User: The target is the transcription elongation factor GreA/GreB C-terminal domain-containing protein from Vibrio.

Target sequence: MTDKTPTQSSSTDKEHLRQELLQLLHEQRSVALKAADSAHGDATHEQSVAETQYDTVAIEAAYLAHGQSQRVADFDAMINQLNTLIVRDFTDTDEIALGAIVTLDNAMTCWLLPVCGGFKINNGKLIVITPHSPLGQMITGAEVEDTLANGRTITGVC

Starting binder: SVEEEFLYYKIKLVIFTFKNRKRIVKMYRRLKEKGFSDKETETILAQEVFAQLAVPYKFQKRLSKIFKILLNYIVANA

Predicted starting complex, target first:
């Protein structure tokens, strides 16, 4: 009933895992940002621009710079979505929904999240999946002990 | 255009919300039973629906305002 008994539940573990994902996203964002800055420098280099507007190198660098800037924006969107996601615990009687960590066949463990599909965290023991992926579609709305279309069985949730 | 794409997701949101209204209301009530506030419950349900519909992030803030209205309506009429 009260919050006076501290819990060492999966909510605390999930917050640590969220921070691990955020760190990975910030690292990848940093790489994309540095690549975008480098490409912009190449595209706007005075010698390249002054010699010809049709210079293939300058045109290609400008195209690459746009692509890298879009990757930065994509990482920002993922970071924002992870920061606002409400982390909550699931029990064996709960229908699987966004935020659940699900164990399949007593072996594979995945985390159902709106972003970061395919990311591996927790020393490679946890893979992120999204609800619109094939596996995510099978798991969403399922319950512990359900057998999925791929033949795997949900053996745990938290 | 961007506004045509937004209209597409707005329509999908409305259709999905009403088609799945019984499940969404059940989830709403369960989250309230677990002690989540009205605002937390609204946020959780919006995030769930947007993830299932693959709503682009750029539209989620605008669509959250619409979802709040839809959610209040289906809960009130349950």
């Amino acid at each position: 009933m009260t919050d006076k008994t501290p819990t060492q539940s999966s909510s605390t573990d999930k917050e640590h895992l969220r921070q691990e994902l955020l760190q990975l996203l910030h690292e990848q964002r940093s790489v994309a940002l540095k690549a975008a800055d480098s490409a912009h420098g190449d595209a706007t280099h005075e010698q390249s621009v002054a010699e010809t507007q049709y210079d293939t190198v300058a045109i290609e660098a400008a195209y690459l710079a746009h692509g890298q800037s879009q990757r930065v924006a994509d990482f920002d969107a993922m970071i924002n979505q992870l920061n606002t996601l409400i982390v909550r615990d699931f029990t064996d009687t709960d229908e699987i929904a966004l935020g659940a960590i699900v164990t399949l066949d007593n072996a594979m463990t995945c985390w159902l999240l709106p972003v970061c599909g395919g990311f591996k965290i927790n020393n490679g023991k946890l893979i992120v999946i999204t609800p619109h992926s094939p596996l995510g579609q099978m798991i969403t709305g399922a319950e512990v002990e359900d057998t999925l279309a791929n033949g795997r069985t949900i053996t745990g949730v938290c | 255009s961007v506004e045509e794409e937004f209209l597409y997701y707005k329509i999908k949101l409305v259709i999905f919300t009403f088609k799945n209204r019984k499940r969404i209301v059940k989830m709403y009530r369960r989250l309230k039973e677990k002690g989540f506030s009205d605002k937390e419950t609204e946020t959780i349900l919006a995030q769930e629906v947007f993830a299932q519909l693959a709503v682009p992030y750029k539209f989620q803030k605008r669509l959250s305002k619409i979802f709040k209205i839809l959610l209040n309506y289906i809960v009130a009429n349950a």

All structures and binding effects here are computed predictions, not experimental measurements.

Would swapping the starting binder for the R30→L + Q52→S mutant improve our hit?

Expert: No, it's a predicted setback. Binder R30, in helix 1, forms a salt bridge with target D94, which leucine cannot do. The mutant docks differently, with L30 against target V57 and A61. Its S52 hydrogen-bonds to target Y63, whereas Q52 only grazes target T140. Either replacement could drive the move. The starting binder remains the parent.

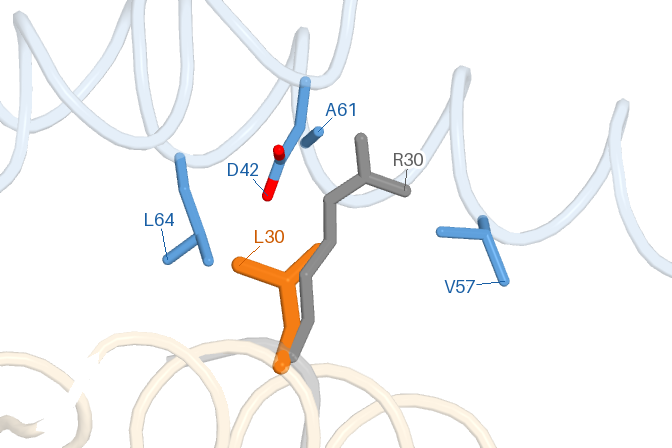
R30→L is overlaid in the mutant's pose near target D42, V57, A61 and L64, with the old side chain gray, the new one orange and target residues blue. Each close-up shows one of several predicted models, with close polar atoms joined by dashes; the text follows the consensus of the predictions, so the two can differ.

User: Is binding impaired by R30→Q + I44→F?

Expert: Yes, predicted binding is severely impaired, and no reliable docked arrangement emerges. Glutamine lacks the charge that pairs with target D94, and phenylalanine may be too bulky where I44, in helix 2, rests against target I86 and R88. Their effects can't be separated.

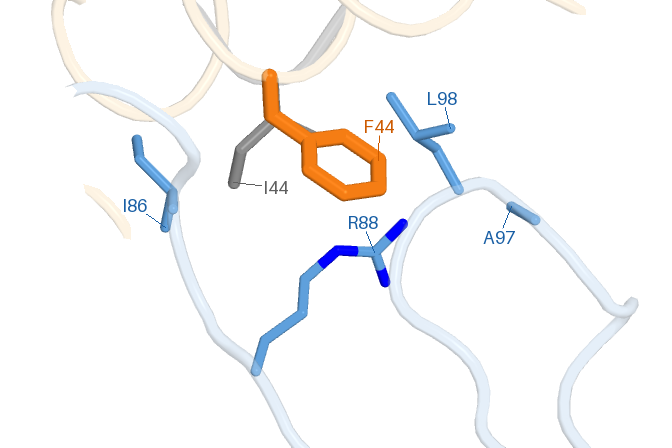
I44→F is superimposed on the parent's pose beside target I86, R88, A97 and L98.

User: Is the Q60→L version a better binder than the parent?

Expert: Yes, it's predicted to be far better. Binder Q60, in helix 3, hydrogen-bonds to target Q81, and leucine packs against that same residue instead. A surface hydrogen bond competes with water, so nonpolar contact with the carbon portion of Q81 may be worth more. This mutant becomes the parent.

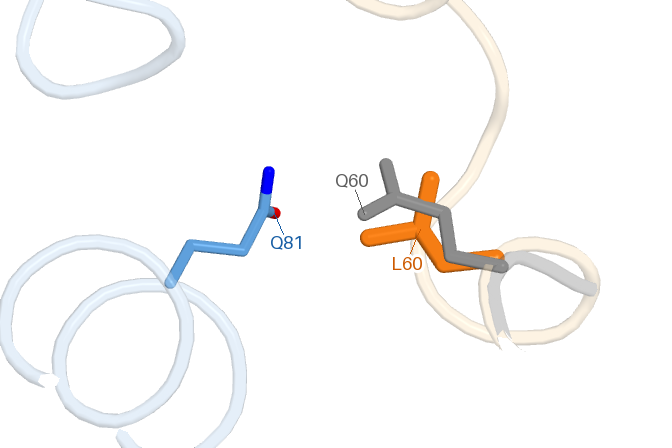
Q60→L is shown beside target Q81.

User: Would moving to R23→L improve our hit?

Expert: No, it's a large predicted setback. Binder R23, in helix 1, makes a salt bridge with target E95. Leucine offers neither charge nor side-chain hydrogen bonds, and the mutant has no convincing placement, suggesting that arginine helps anchor this helix.

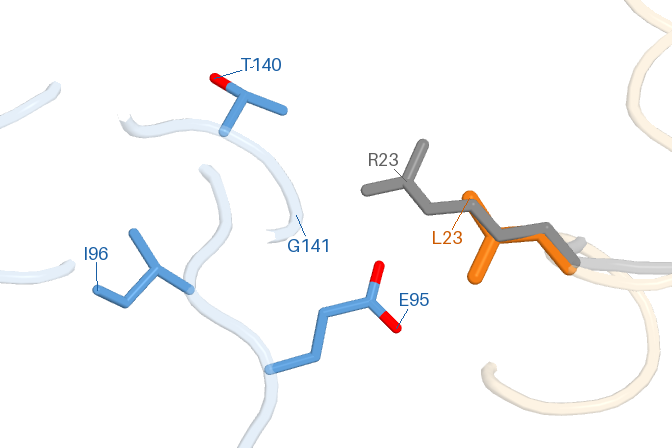
R23→L is superimposed on the parent's pose near target E95, I96, T140 and G141.

User: Does I44→W + E48→I impair binding?

Expert: Yes, modelled binding suffers badly, and the docking becomes uncertain. In helix 2 of the parent, I44 meets target I86 and R88, while E48 lies against target A97 and L98 and hydrogen-bonds to the L98 backbone. Tryptophan may crowd its site, and isoleucine's side chain cannot make that bond. Either could be responsible.

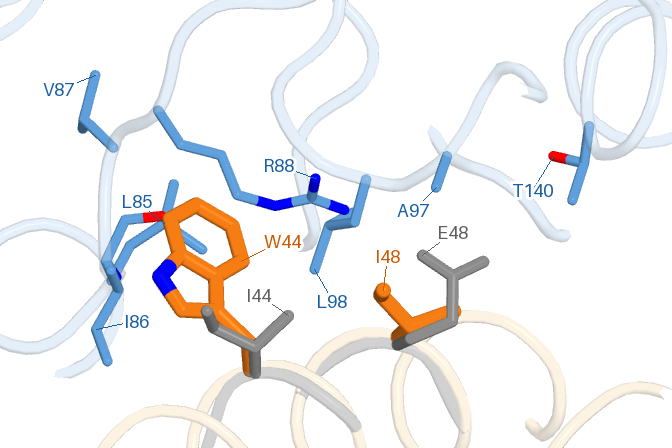
I44→W + E48→I is superimposed on the parent's pose near target I86, R88, A97 and L98.

User: Is A51→Q + Y57→H a better binder than the parent?

Expert: No, it's predicted to be much poorer, with no dependable binding position. The parent's small A51, in helix 2, nestles against target L98, P114 and P131, where glutamine may not fit. Its Y57, in helix 3, covers target A77, N80 and Q81 and hydrogen-bonds to N80, a reach histidine may lack. Neither replacement is tested alone.

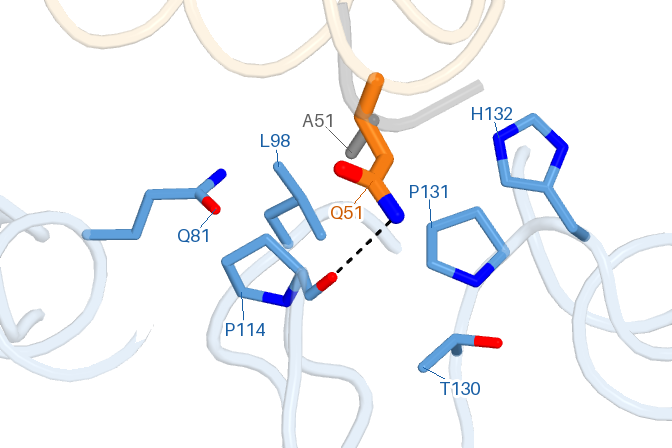
A51→Q is shown with target L98, P114, P131 and H132.

User: Would exchanging the parent for E48→D + I69→V be an improvement?

Expert: Yes, a predicted improvement. Binder D48 keeps the packing and backbone hydrogen bond with target L98, while giving up contact with target A97. The shorter acid may hold that bond with less flexibility to lose. Binder position 69, in helix 3, has no consistent target contact before or after, but its contribution can't be excluded. Both replacements join Q60→L in the parent.

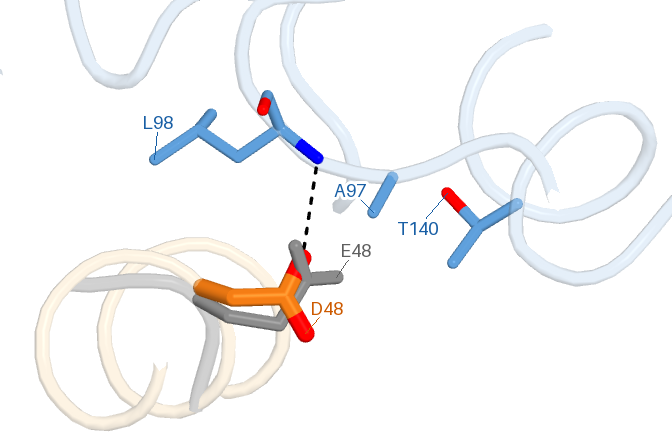
E48→D is shown with target A97, L98 and T140.

User: Is binding impaired by R30→P?

Expert: Yes, it's predicted to be impaired. The salt bridge to target D94 disappears, and proline makes no lasting contact in return. Proline also tends to disrupt helices, so the cost may reflect strain in helix 1 as well as the missing charge.

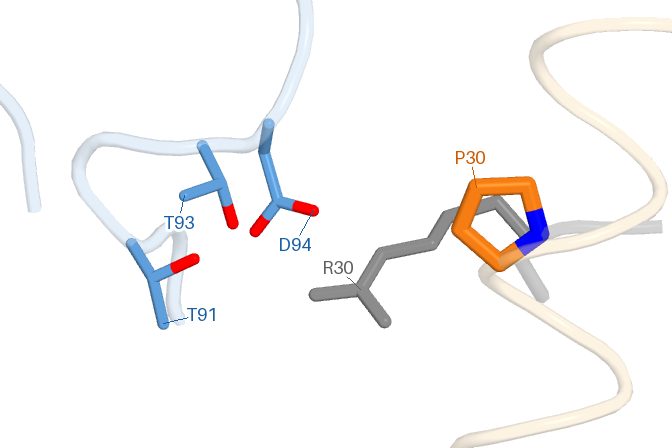
R30→P is shown near target T91, T93 and D94.

User: Does the A54→Y version bind better than the parent?

Expert: No, they're on par in the predictions. Binder A54, in the loop between helices 2 and 3, touches target H132, and so does tyrosine. The larger ring finds no additional partner. Elsewhere, a salt bridge between binder K26 and target E95 drops out. The parent is kept.

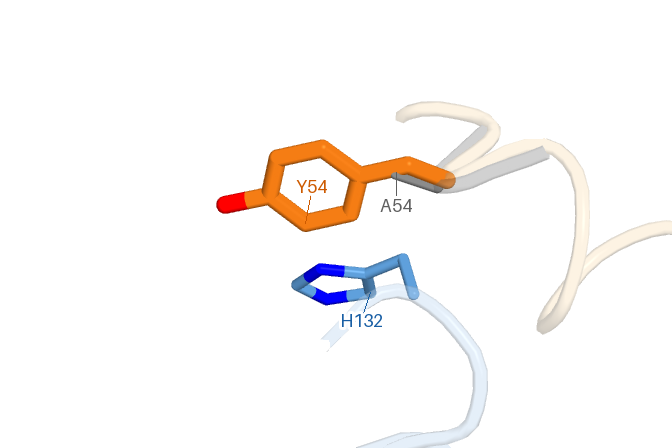
A54→Y is shown beside target H132.

User: Would switching to K26→N improve our hit?

Expert: No, it's predicted to be a lateral change, so K26 stays. Asparagine at this helix 1 position loses the salt bridge to target E95 and gains nothing stable. That bridge seems dispensable, perhaps because binder R23 already pairs with the same glutamate.

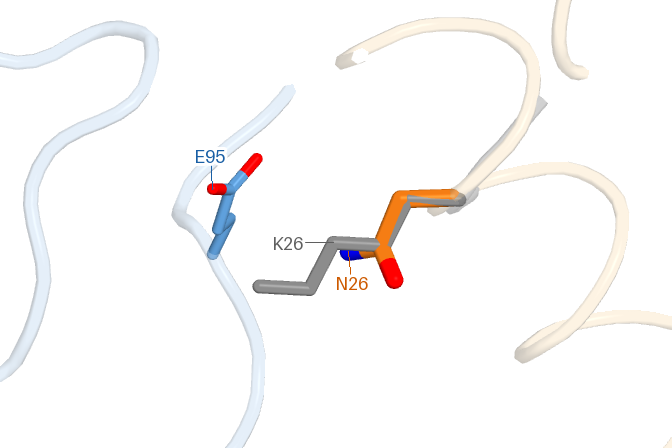
K26→N is shown beside target E95.

User: Does R23→E impair binding?

Expert: Yes, computed binding is impaired. In this parent, R23 both pairs with target E95 and hydrogen-bonds to the backbone of target I96. Glutamate keeps neither interaction, and its negative charge is probably unwelcome near E95.

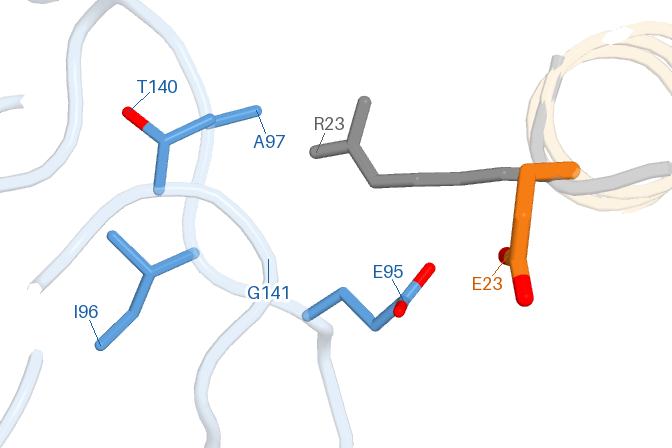
R23→E is shown with target E95, I96, A97, T140 and G141.

User: Is the R23→G version a better binder than the parent?

Expert: No, it's expected to be far poorer. The links to target E95 and I96 vanish, and the binder shifts on the target. Glycine may also loosen helix 1. Leucine, glutamate and glycine all fall short, pointing to a need for arginine's interactions, though the contacts don't explain why reversing the charge costs least.

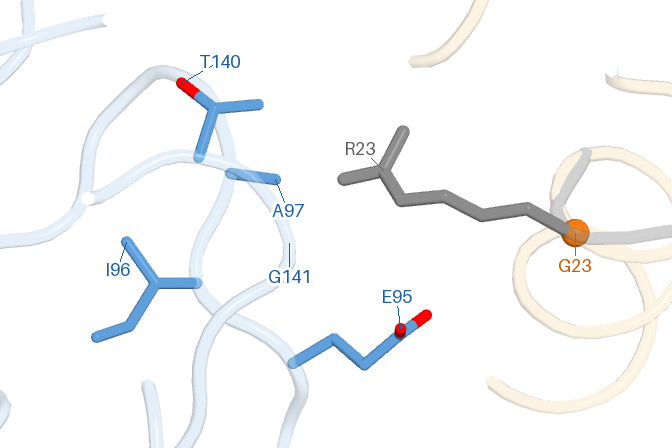
R23→G is shown with target E95, I96, A97, T140 and G141.

User: Would trading the parent for K26→N + I44→P improve matters?

Expert: No, it's a major predicted setback, leaving no trustworthy model of the complex. Losing the bridge from binder K26 to target E95 is tolerated alone, so suspicion falls on I44→P. Proline probably distorts helix 2 while removing isoleucine's packing against target I86 and R88.

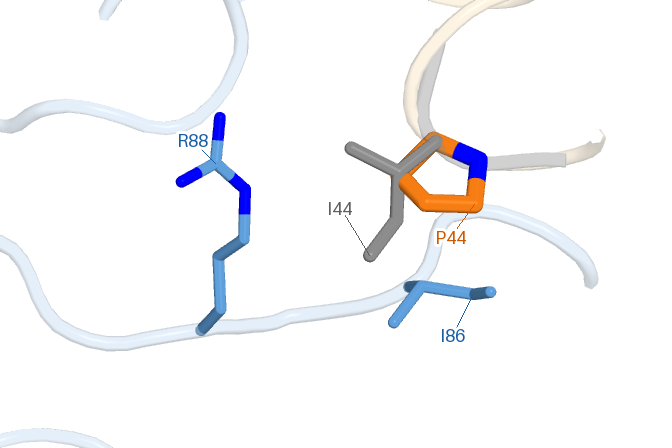
I44→P is superimposed on the parent's pose beside target I86 and R88.

User: Is binding impaired by F36→D + Q52→F?

Expert: Yes, the prediction is weaker binding. Binder F36, in the loop after helix 1, leans on target R88, and aspartate makes no persistent contact there despite its complementary charge. In helix 2, the parent's Q52 touches target T140, and phenylalanine extends this to target P131 and Q137. Binder E40 also loses contact with target I86. The losses may outweigh the added packing, but neither replacement is isolated.

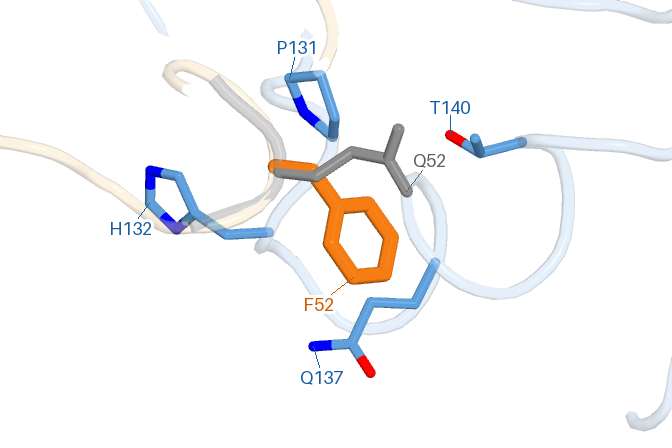
Q52→F is shown with target P131, H132, Q137 and T140.

User: Is F50→L a better binder than the parent?

Expert: No, their predicted binding is on par. Neither side chain at this helix 2 position consistently reaches the target. Elsewhere, binder R23 gains packing against target E95, while binder K26 loses its bridge to that residue and binder E40 loses touch with target I86. The parent is retained.

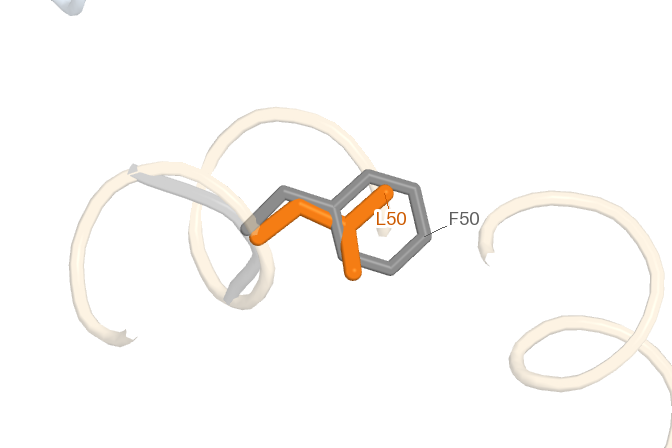
F50→L is shown with no target residue close enough to draw.

User: Would swapping in T43→M + L60→K improve our hit?

Expert: No, it's a large predicted setback. In the parent, T43 in helix 2 sits against target I86, and L60 against target Q81. The mutant adopts another orientation, with M43 on target V31 and K60 lacking a regular partner. Losing leucine plausibly matters, given the Q60→L result, but methionine may contribute too.

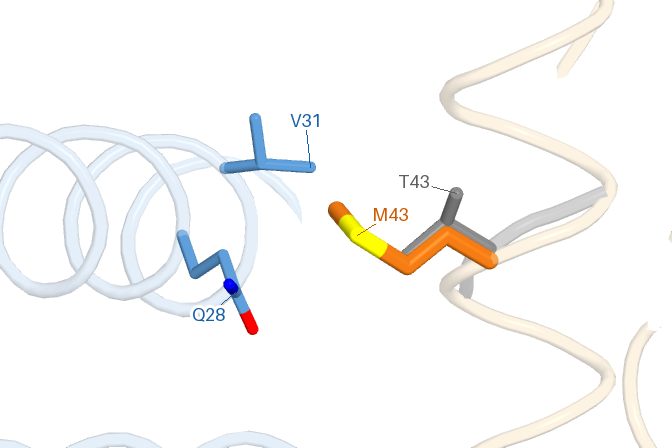
T43→M is overlaid in the mutant's pose near target Q28 and V31.

User: Which design ranks highest overall?

Expert: The one carrying E48→D + Q60→L + I69→V. It is predicted to bind far better than the starting binder, and its interface is modelled with confidence.

Its sequence: SVEEEFLYYKIKLVIFTFKNRKRIVKMYRRLKEKGFSDKETETILAQDVFAQLAVPYKFLKRLSKIFKVLLNYIVANA

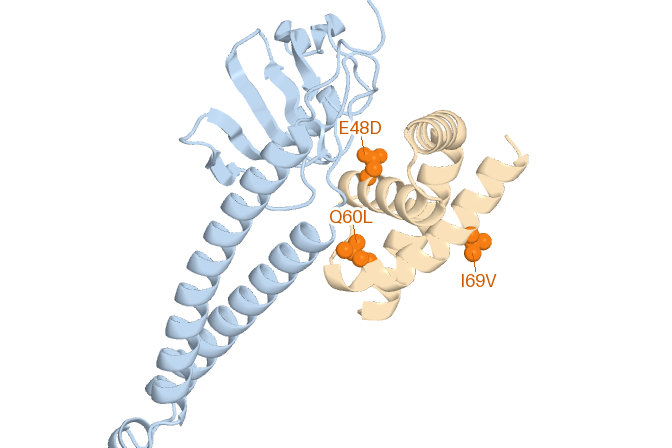
The whole complex is shown with the target pale blue, the binder pale orange and the side chains from E48→D + Q60→L + I69→V as orange spheres.

User: What does this target want from a binder?

Expert: The predictions favor positive side chains on helix 1 facing target D94 and E95. Binder R23 has the clearest support, engaging target E95 and the I96 backbone. Binder R30 and K34 pair with target D94, while the charge on binder K26 appears optional.

Around helix 2, they favor closely fitted packing and hydrogen bonds to the target's backbone. Binder L31, F36 and I44 supply nonpolar surface against target R88, and binder E40, T43 and I44 meet target I86. Binder Q47, never varied, bonds to the backbone of target T84 and I86. An acid at binder position 48 bonds to the backbone of target L98, with aspartate favored when accompanied by I69→V. A small residue at binder position 51 appears to suit target L98, P114 and P131.

On helix 3, they favor keeping Y57 across target A77, N80 and Q81, and placing leucine at binder position 60 against target Q81, the only gain traced to a single replacement. Binder positions 50 and 54 tolerate the replacements tried, without benefit.

The predictions argue against replacing binder R23 or putting proline in the contacting helices. More tentatively, since the evidence comes from paired replacements, they also disfavor large aromatics at binder position 44, a nonpolar residue at 48, extra bulk at 51, and charged residues in place of F36 or L60.